# Side-chain swaps in a minibinder against TusB

The target is the bacterial sulfurtransferase complex subunit TusB.

Target sequence: MSNLYLVDKIYGQNGLKIAQSDPDAKVVLIQDGVYLDASALAAKGAKVYAVAPDVERRGLSGKLSGSVEIIDYDQLVDLIVANKVINFA

Starting binder: SLERILKRKLQKVLRAISDFRERYGPNTAFFEGEISPDGILYYIVRFRDAVIGERVQVAVVPDPEDKEDSDVEELRRLLEELARRKLAYLAQ

A model of the two together, with the target as the first chain:
Amino acid sequence: MSNLYLVDKIYGQNGLKIAQSDPDAKVVLIQDGVYLDASALAAKGAKVYAVAPDVERRGLSGKLSGSVEIIDYDQLVDLIVANKVINFA
Amino acid sequence: SLERILKRKLQKVLRAISDFRERYGPNTAFFEGEISPDGILYYIVRFRDAVIGERVQVAVVPDPEDKEDSDVEELRRLLEELARRKLAYLAQ
Repeated sequence: MSNLYLVDKIYGQNGLKIAQSDPDAKVVLIQDGVYLDASALAAKGAKVYAVAPDVERRGLSGKLSGSVEIIDYDQLVDLIVANKVINFA
Repeated sequence: SLERILKRKLQKVLRAISDFRERYGPNTAFFEGEISPDGILYYIVRFRDAVIGERVQVAVVPDPEDKEDSDVEELRRLLEELARRKLAYLAQ
């Protein structure tokens, strides 16, 4: 069981900073959090996800780093249930 | 299974929160997993509107006897009431 960080723009920078010290971190970018730069986490091998509707509504389809996995709500629910959720949204 | 029921309900919750965002603007949601005395995983979902700061809370429980998903429907009702208060606030 890993920590799953839900990251929106308002508080999400703090979440990204905390996730950097967590070797098993999973990060989900939601809402305006999809604009945040999680490349340092991805470079360390952290699993970084973004929610497809949030990406599409902001015109970011195909523009996020290839290391960010785009997920739907079914995949997000699977992550929520399988992990310990830490909310920075 | 109880896990499948829980996941289906959480998917409905996520959609309701997303729909509220689209119509009424930014909000936050908090998902806290809890274990009941019977060992059953359930979630406390706390929703807060970013503009008016009002909060809604619901327990989302896997209950095979509740075919209507009454906890999800309660969340929807509470969000509808919050939407009315938010629109009234914005109109003043």

Every structure and every effect on binding described here is computed, not measured.

## 1. L10F/L14M

What does L10F/L14M, in the binder's first helix, do to the complex?

Prediction: The pair destabilizes it relative to the starting design. Binder Leu10 rests on target Val77, and Leu14 on target Leu76 and Ile80, but the variant cannot be placed reliably. Both replacements are hydrophobic, so shape may matter, though neither swap can be singled out.

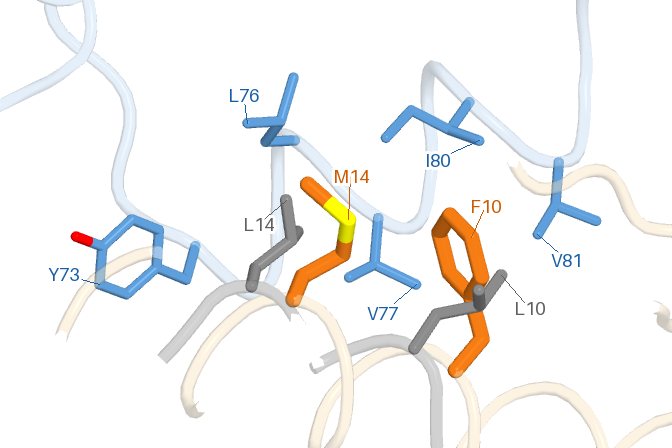
L10F/L14M overlaid on the earlier pose, with old side chains gray, new ones orange, and target residues, including Leu76, Val77 and Ile80, blue. Dashes in these pictures mark polar contacts in a single prediction; the text counts only contacts that most of the models share.

## 2. K7A

How does K7A, in the same helix, fare?

Prediction: It is expected to destabilize the complex. Binder Lys7 lies against target Val77 and Val81 and forms a salt bridge with target Asp78. Alanine has neither the reach nor the charge, which may explain why no dependable pose emerges.

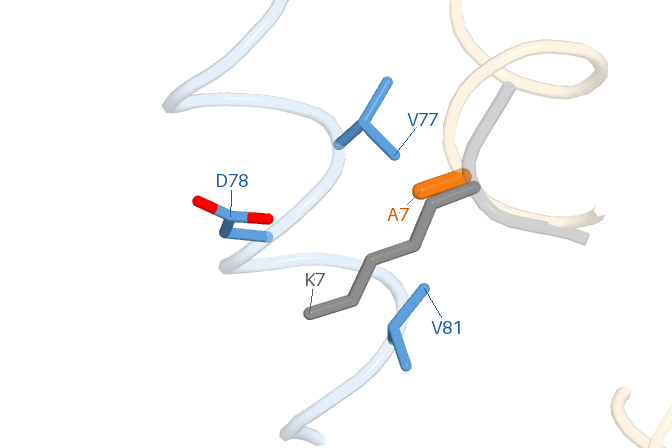
K7A with target Val77, Asp78 and Val81.

## 3. F31N

What follows from F31N in the binder's first strand?

Prediction: The modelled complex is destabilized. Binder Phe31 packs against target Leu6, and a small polar amide is probably a poor substitute on that hydrophobic surface. The variant's placement is uncertain.

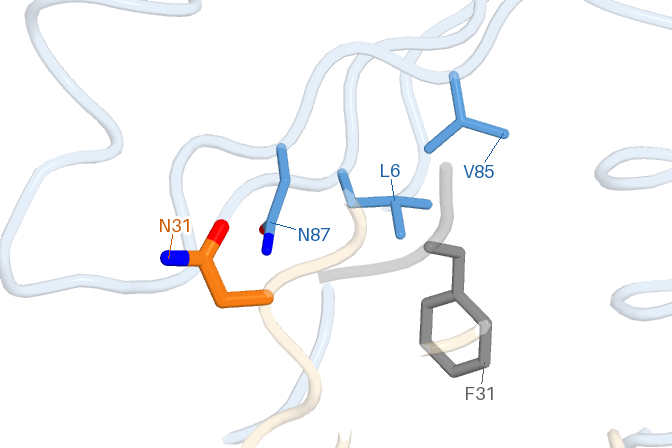
F31N overlaid on the earlier pose, with target Leu6, Val85 and Asn87.

## 4. Q11K

What happens when Q11K adds a positive charge to the first helix?

Prediction: The swap strongly stabilizes the complex, and this variant becomes the incumbent, the best design so far. Binder Gln11 hydrogen-bonds to target Asp74. Lys11 forms a salt bridge there instead and packs against target Tyr73 and Asp74, so it likely contributes both a complementary charge and a useful hydrocarbon stem.

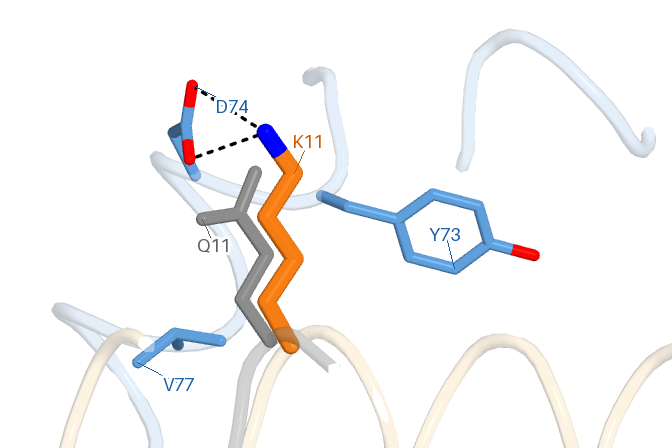
Q11K with target Tyr73, Asp74 and Val77.

## 5. R21Q

How does R21Q, farther along that helix, compare with the incumbent?

Prediction: It destabilizes the complex considerably. Binder Arg21 forms a salt bridge with target Asp8, hydrogen-bonds to target Gln31 and packs against target Gln31 and Ala89. Glutamine keeps only the Gln31 packing and adds a hydrogen bond to target Arg57. The pose also shifts, separating binder Leu14 from target Ile80, so the cost may extend beyond the lost charge.

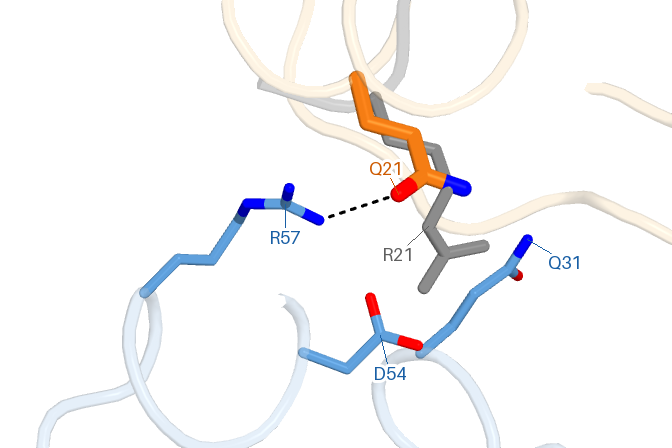
R21Q with target Gln31, Asp54 and Arg57, the old binder overlaid on the new pose.

## 6. E3P/S18Q

What is the effect of the two helix swaps E3P/S18Q?

Prediction: Together they greatly destabilize the complex, leaving no reliable pose. Binder Glu3 only grazes target Val81, whereas Ser18 makes a hydrogen bond to target Tyr73 and a backbone one with target Gln31. Glutamine may crowd that site, or proline may disturb the helix.

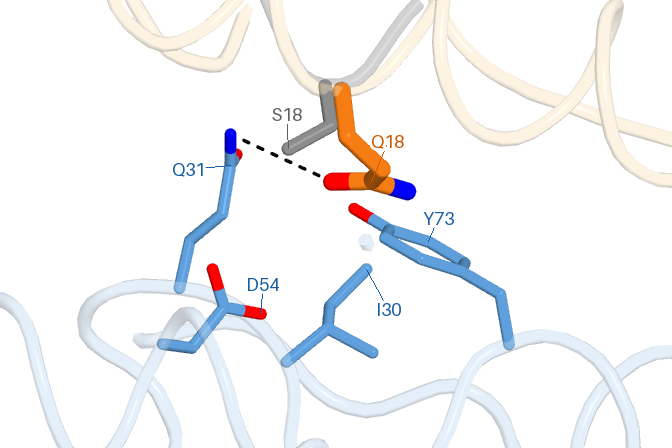
S18Q with target Ile30, Gln31, Asp54 and Tyr73.

## 7. R15D

What does reversing a helix charge with R15D do?

Prediction: A large destabilization results. Binder Arg15 lies against target Tyr73, which the shorter aspartate hardly reaches. Binder Ser18 and Arg21 also lose hydrogen bonds with target Gln31. A long side chain probably suits this position because it can cover the tyrosine ring.

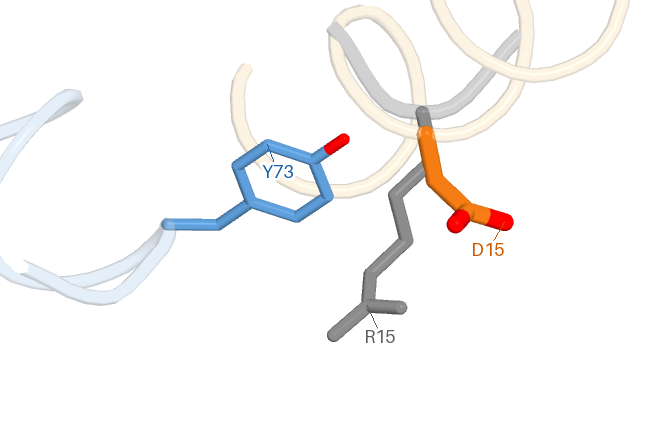
R15D with target Tyr73.

## 8. R21P

How does the complex respond to R21P?

Prediction: It is severely destabilized. Proline cannot reproduce binder Arg21's salt bridge to target Asp8 or its hydrogen bond to target Gln31, and it may distort the helix. No trustworthy pose is available to separate these explanations.

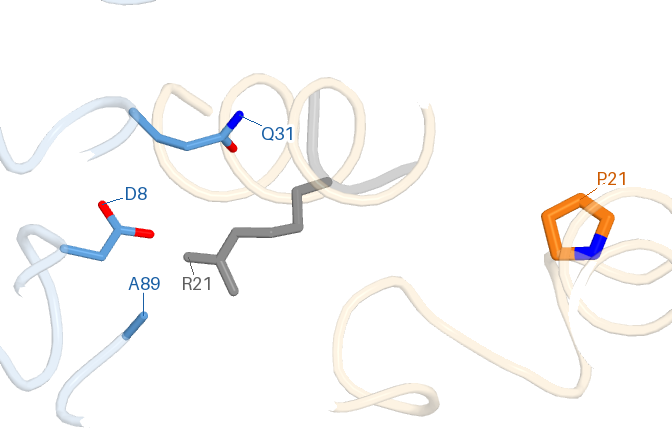
R21P overlaid on the earlier pose, with target Asp8, Gln31 and Ala89.

## 9. E22D

What happens when E22D shortens an acidic side chain on the helix?

Prediction: The swap destabilizes the complex. Binder Glu22 forms salt bridges with target Arg57 and Arg58 and hydrogen-bonds to target Gln31, while Asp22 retains only the Arg57 bridge. Glutamate's reach seems worthwhile even though it approaches the like charge of target Asp54.

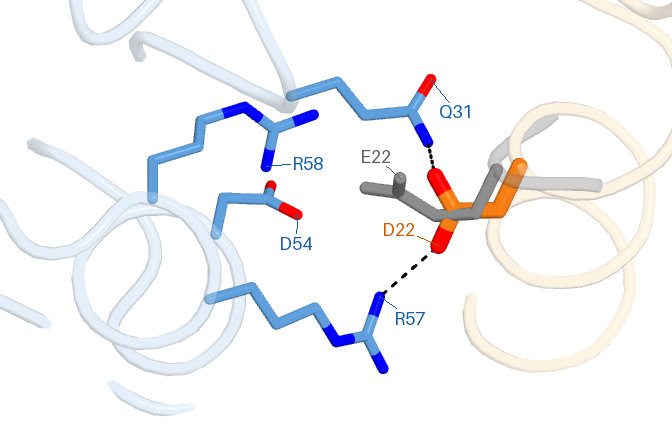
E22D with target Gln31, Asp54, Arg57 and Arg58.

## 10. R21Q/A29I

What comes of pairing a helix swap with a strand swap in R21Q/A29I?

Prediction: The pair stabilizes the complex and joins Q11K in the incumbent. Binder Gln21 gives up the salt bridge to target Asp8 but hydrogen-bonds to target Gln31, Arg57 and Arg58. Binder Ile29 loses alanine's backbone hydrogen bond to target Asn87 and only brushes target Ile30, Gln31, Asn87 and Ala89. Since R21Q alone is destabilizing, A29I makes the difference here, although its light contacts do not explain how.

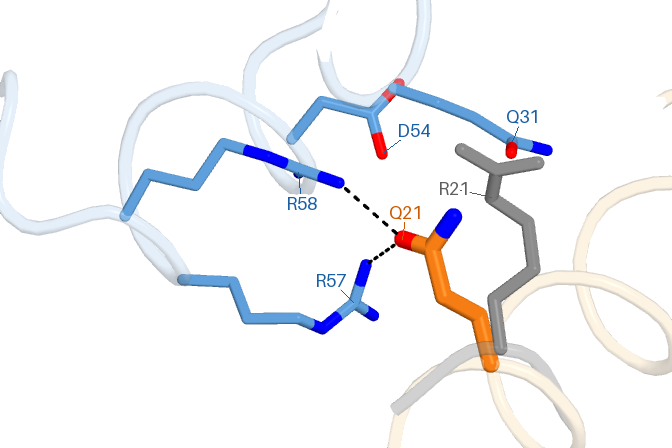
R21Q with target Gln31, Asp54, Arg57 and Arg58, the old binder overlaid on the new pose.

## 11. T28I/F31R

How does T28I/F31R, in the first strand, fare?

Prediction: The computed complex is strongly destabilized. Binder Thr28 packs against target Ala89, while Phe31 meets target Leu6 and Ile80 and makes a backbone hydrogen bond with target Asn87. The binder shifts, and neither replacement holds a consistent contact. Arginine's charge may be ill-suited to the hydrophobic patch, but either swap could contribute.

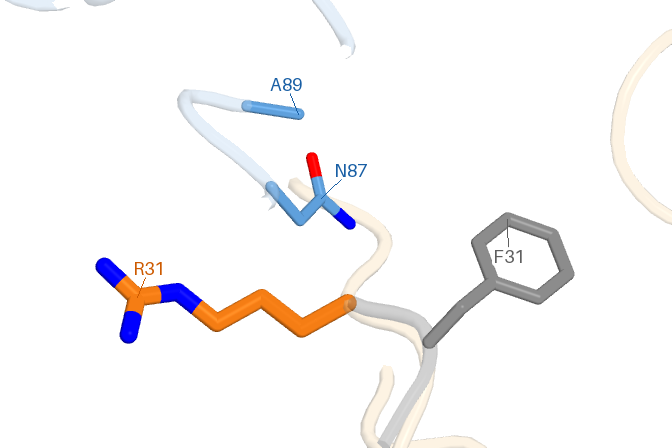
F31R with target Asn87 and Ala89, the old binder overlaid on the new pose.

## 12. N27Q/F31L

What does N27Q/F31L do in the same strand?

Prediction: These swaps destabilize the complex. Binder Asn27 hydrogen-bonds to target Gln31, whereas Gln27 merely skims target Asp8. Binder Leu31 keeps the contacts with target Leu6 and Asn87 but misses target Ile80. Either loss could account for the result.

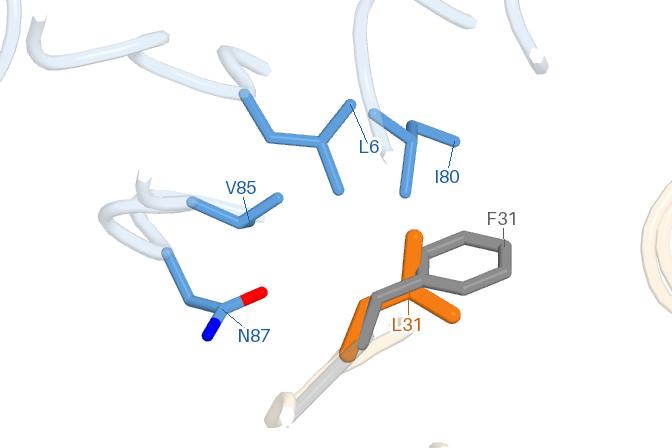
F31L with target Leu6, Ile80, Val85 and Asn87.

## 13. F30M/E32R

Where does the strand variant F30M/E32R stand against the incumbent?

Prediction: It destabilizes the complex substantially. Binder Phe30 rests on target Asn87 and Ala89, and Glu32 makes only glancing contact with Asn87. With the variant's pose unresolved, the contacts cannot show which swap is responsible.

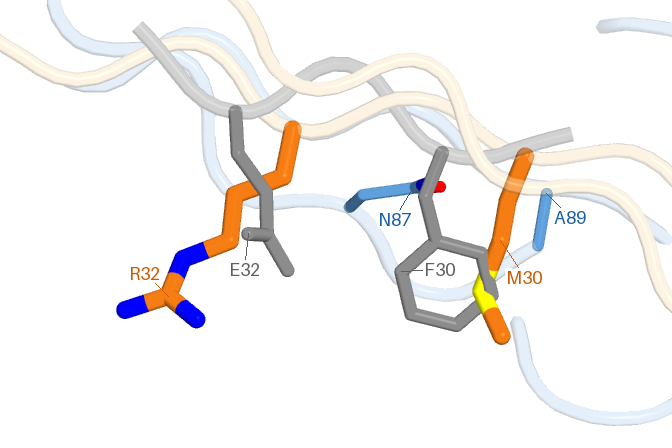
F30M/E32R with target Asn87 and Ala89.

## 14. L10M/F31V

What follows when L10M/F31V changes both helix and strand?

Prediction: A large destabilization is expected, and no clear pose is found. Binder Leu10 covers target Val77, and Phe31 spans target Leu6 and Ile80. Valine may be too short, or flexible methionine may fit less snugly.

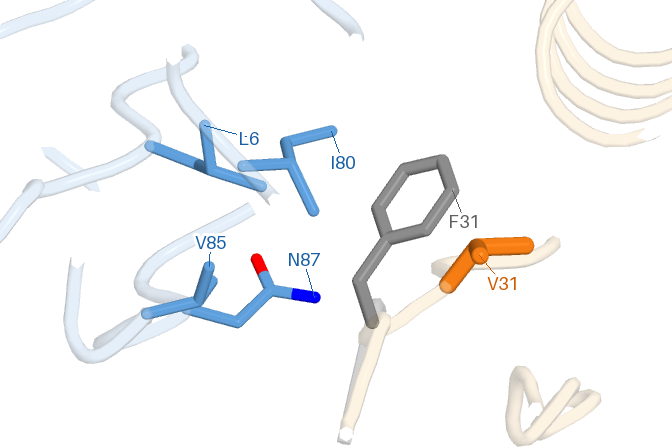
F31V with target Leu6, Ile80, Val85 and Asn87.

## 15. I29W

What happens when I29W puts a large ring on the strand?

Prediction: The complex is destabilized. Binder Trp29 packs against target Ile30 and Gln31, which isoleucine only brushes, but binder Phe31 loses its contact with target Leu6. The added bulk may displace a more valuable interaction.

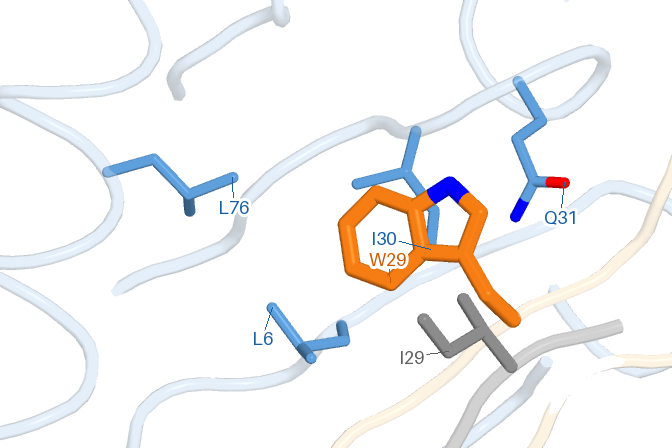
I29W with target Leu6, Ile30, Gln31 and Leu76.

## 16. L6W

How does L6W, early in the binder's first helix, affect the complex?

Prediction: It has a strongly destabilizing effect. The binder's own Leu6 sits against target Val81, and tryptophan may be too large for that space. The variant cannot be positioned with confidence, so crowding remains an inference.

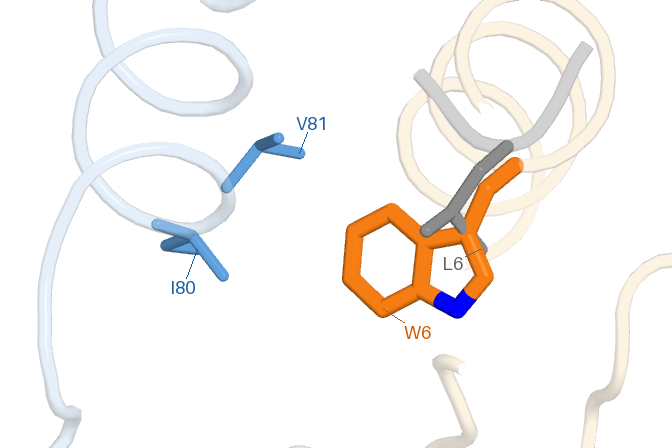
L6W with target Ile80 and Val81.

## 17. F30Q

What does trading a ring for an amide with F30Q do?

Prediction: This strand swap greatly stabilizes the complex and enters the incumbent. Binder Phe30 packs against target Asn87 and Ala89. Gln30 keeps the Asn87 packing and hydrogen-bonds to the backbone of Ala89, suggesting that this end of the target suits a polar partner.

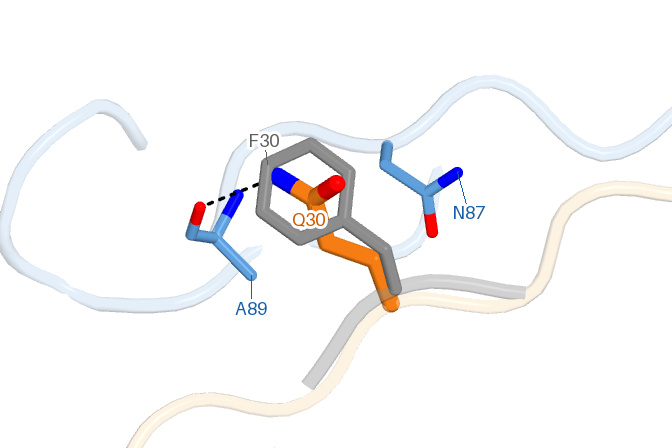
F30Q with target Asn87 and Ala89.

## 18. L14E

What is the effect of L14E in the first helix?

Prediction: The modelled complex is sharply destabilized, with no dependable pose. Binder Leu14 nestles against target Tyr73 and Leu76. Burying a carboxylate there would probably strip away its water without supplying a compensating charge.

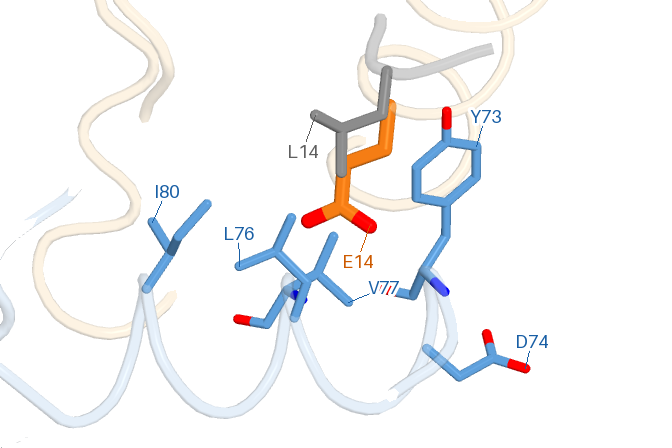
L14E overlaid on the earlier pose, with target Tyr73, Asp74, Leu76, Val77 and Ile80.

## The resulting design

The best design overall is variant 17, which carries Q11K/R21Q/A29I/F30Q. It has a confidently modelled interface and is predicted to stabilize the complex greatly relative to the start.

Final binder: SLERILKRKLKKVLRAISDFQERYGPNTIQFEGEISPDGILYYIVRFRDAVIGERVQVAVVPDPEDKEDSDVEELRRLLEELARRKLAYLAQ

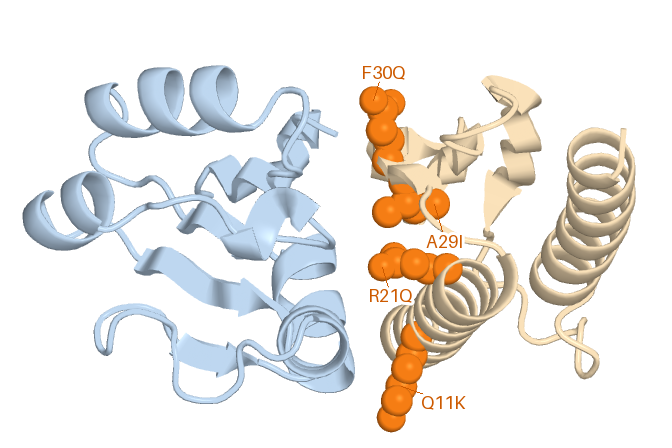
The final complex, with the target pale blue, the binder pale orange and side chains that differ from the start as orange spheres.

## What TusB wants from a binder

Along the target helix from Tyr73 to Val81, the predictions favor leucines at binder positions 6, 10 and 14, flanked by long positive side chains. Binder Lys7 and Lys11 pair with target Asp78 and Asp74, respectively, and binder Arg15 covers target Tyr73.

Near target Gln31, Arg57 and Arg58, they favor polar binder residues: Ser18, Asn27 and a glutamate at 22, although the first two are changed only in double swaps. Binder Gln21 is favored when accompanied by Ile29, but not alone. On the strand, position 30 prefers an amide that can bond to the backbone of target Ala89, while position 31 prefers phenylalanine against target Leu6 and Ile80.

The predictions argue against tryptophan at binder positions 6 and 29, acids at 14 and 15, proline at 21, shortened side chains at 7 and 22, and a small polar residue at 31.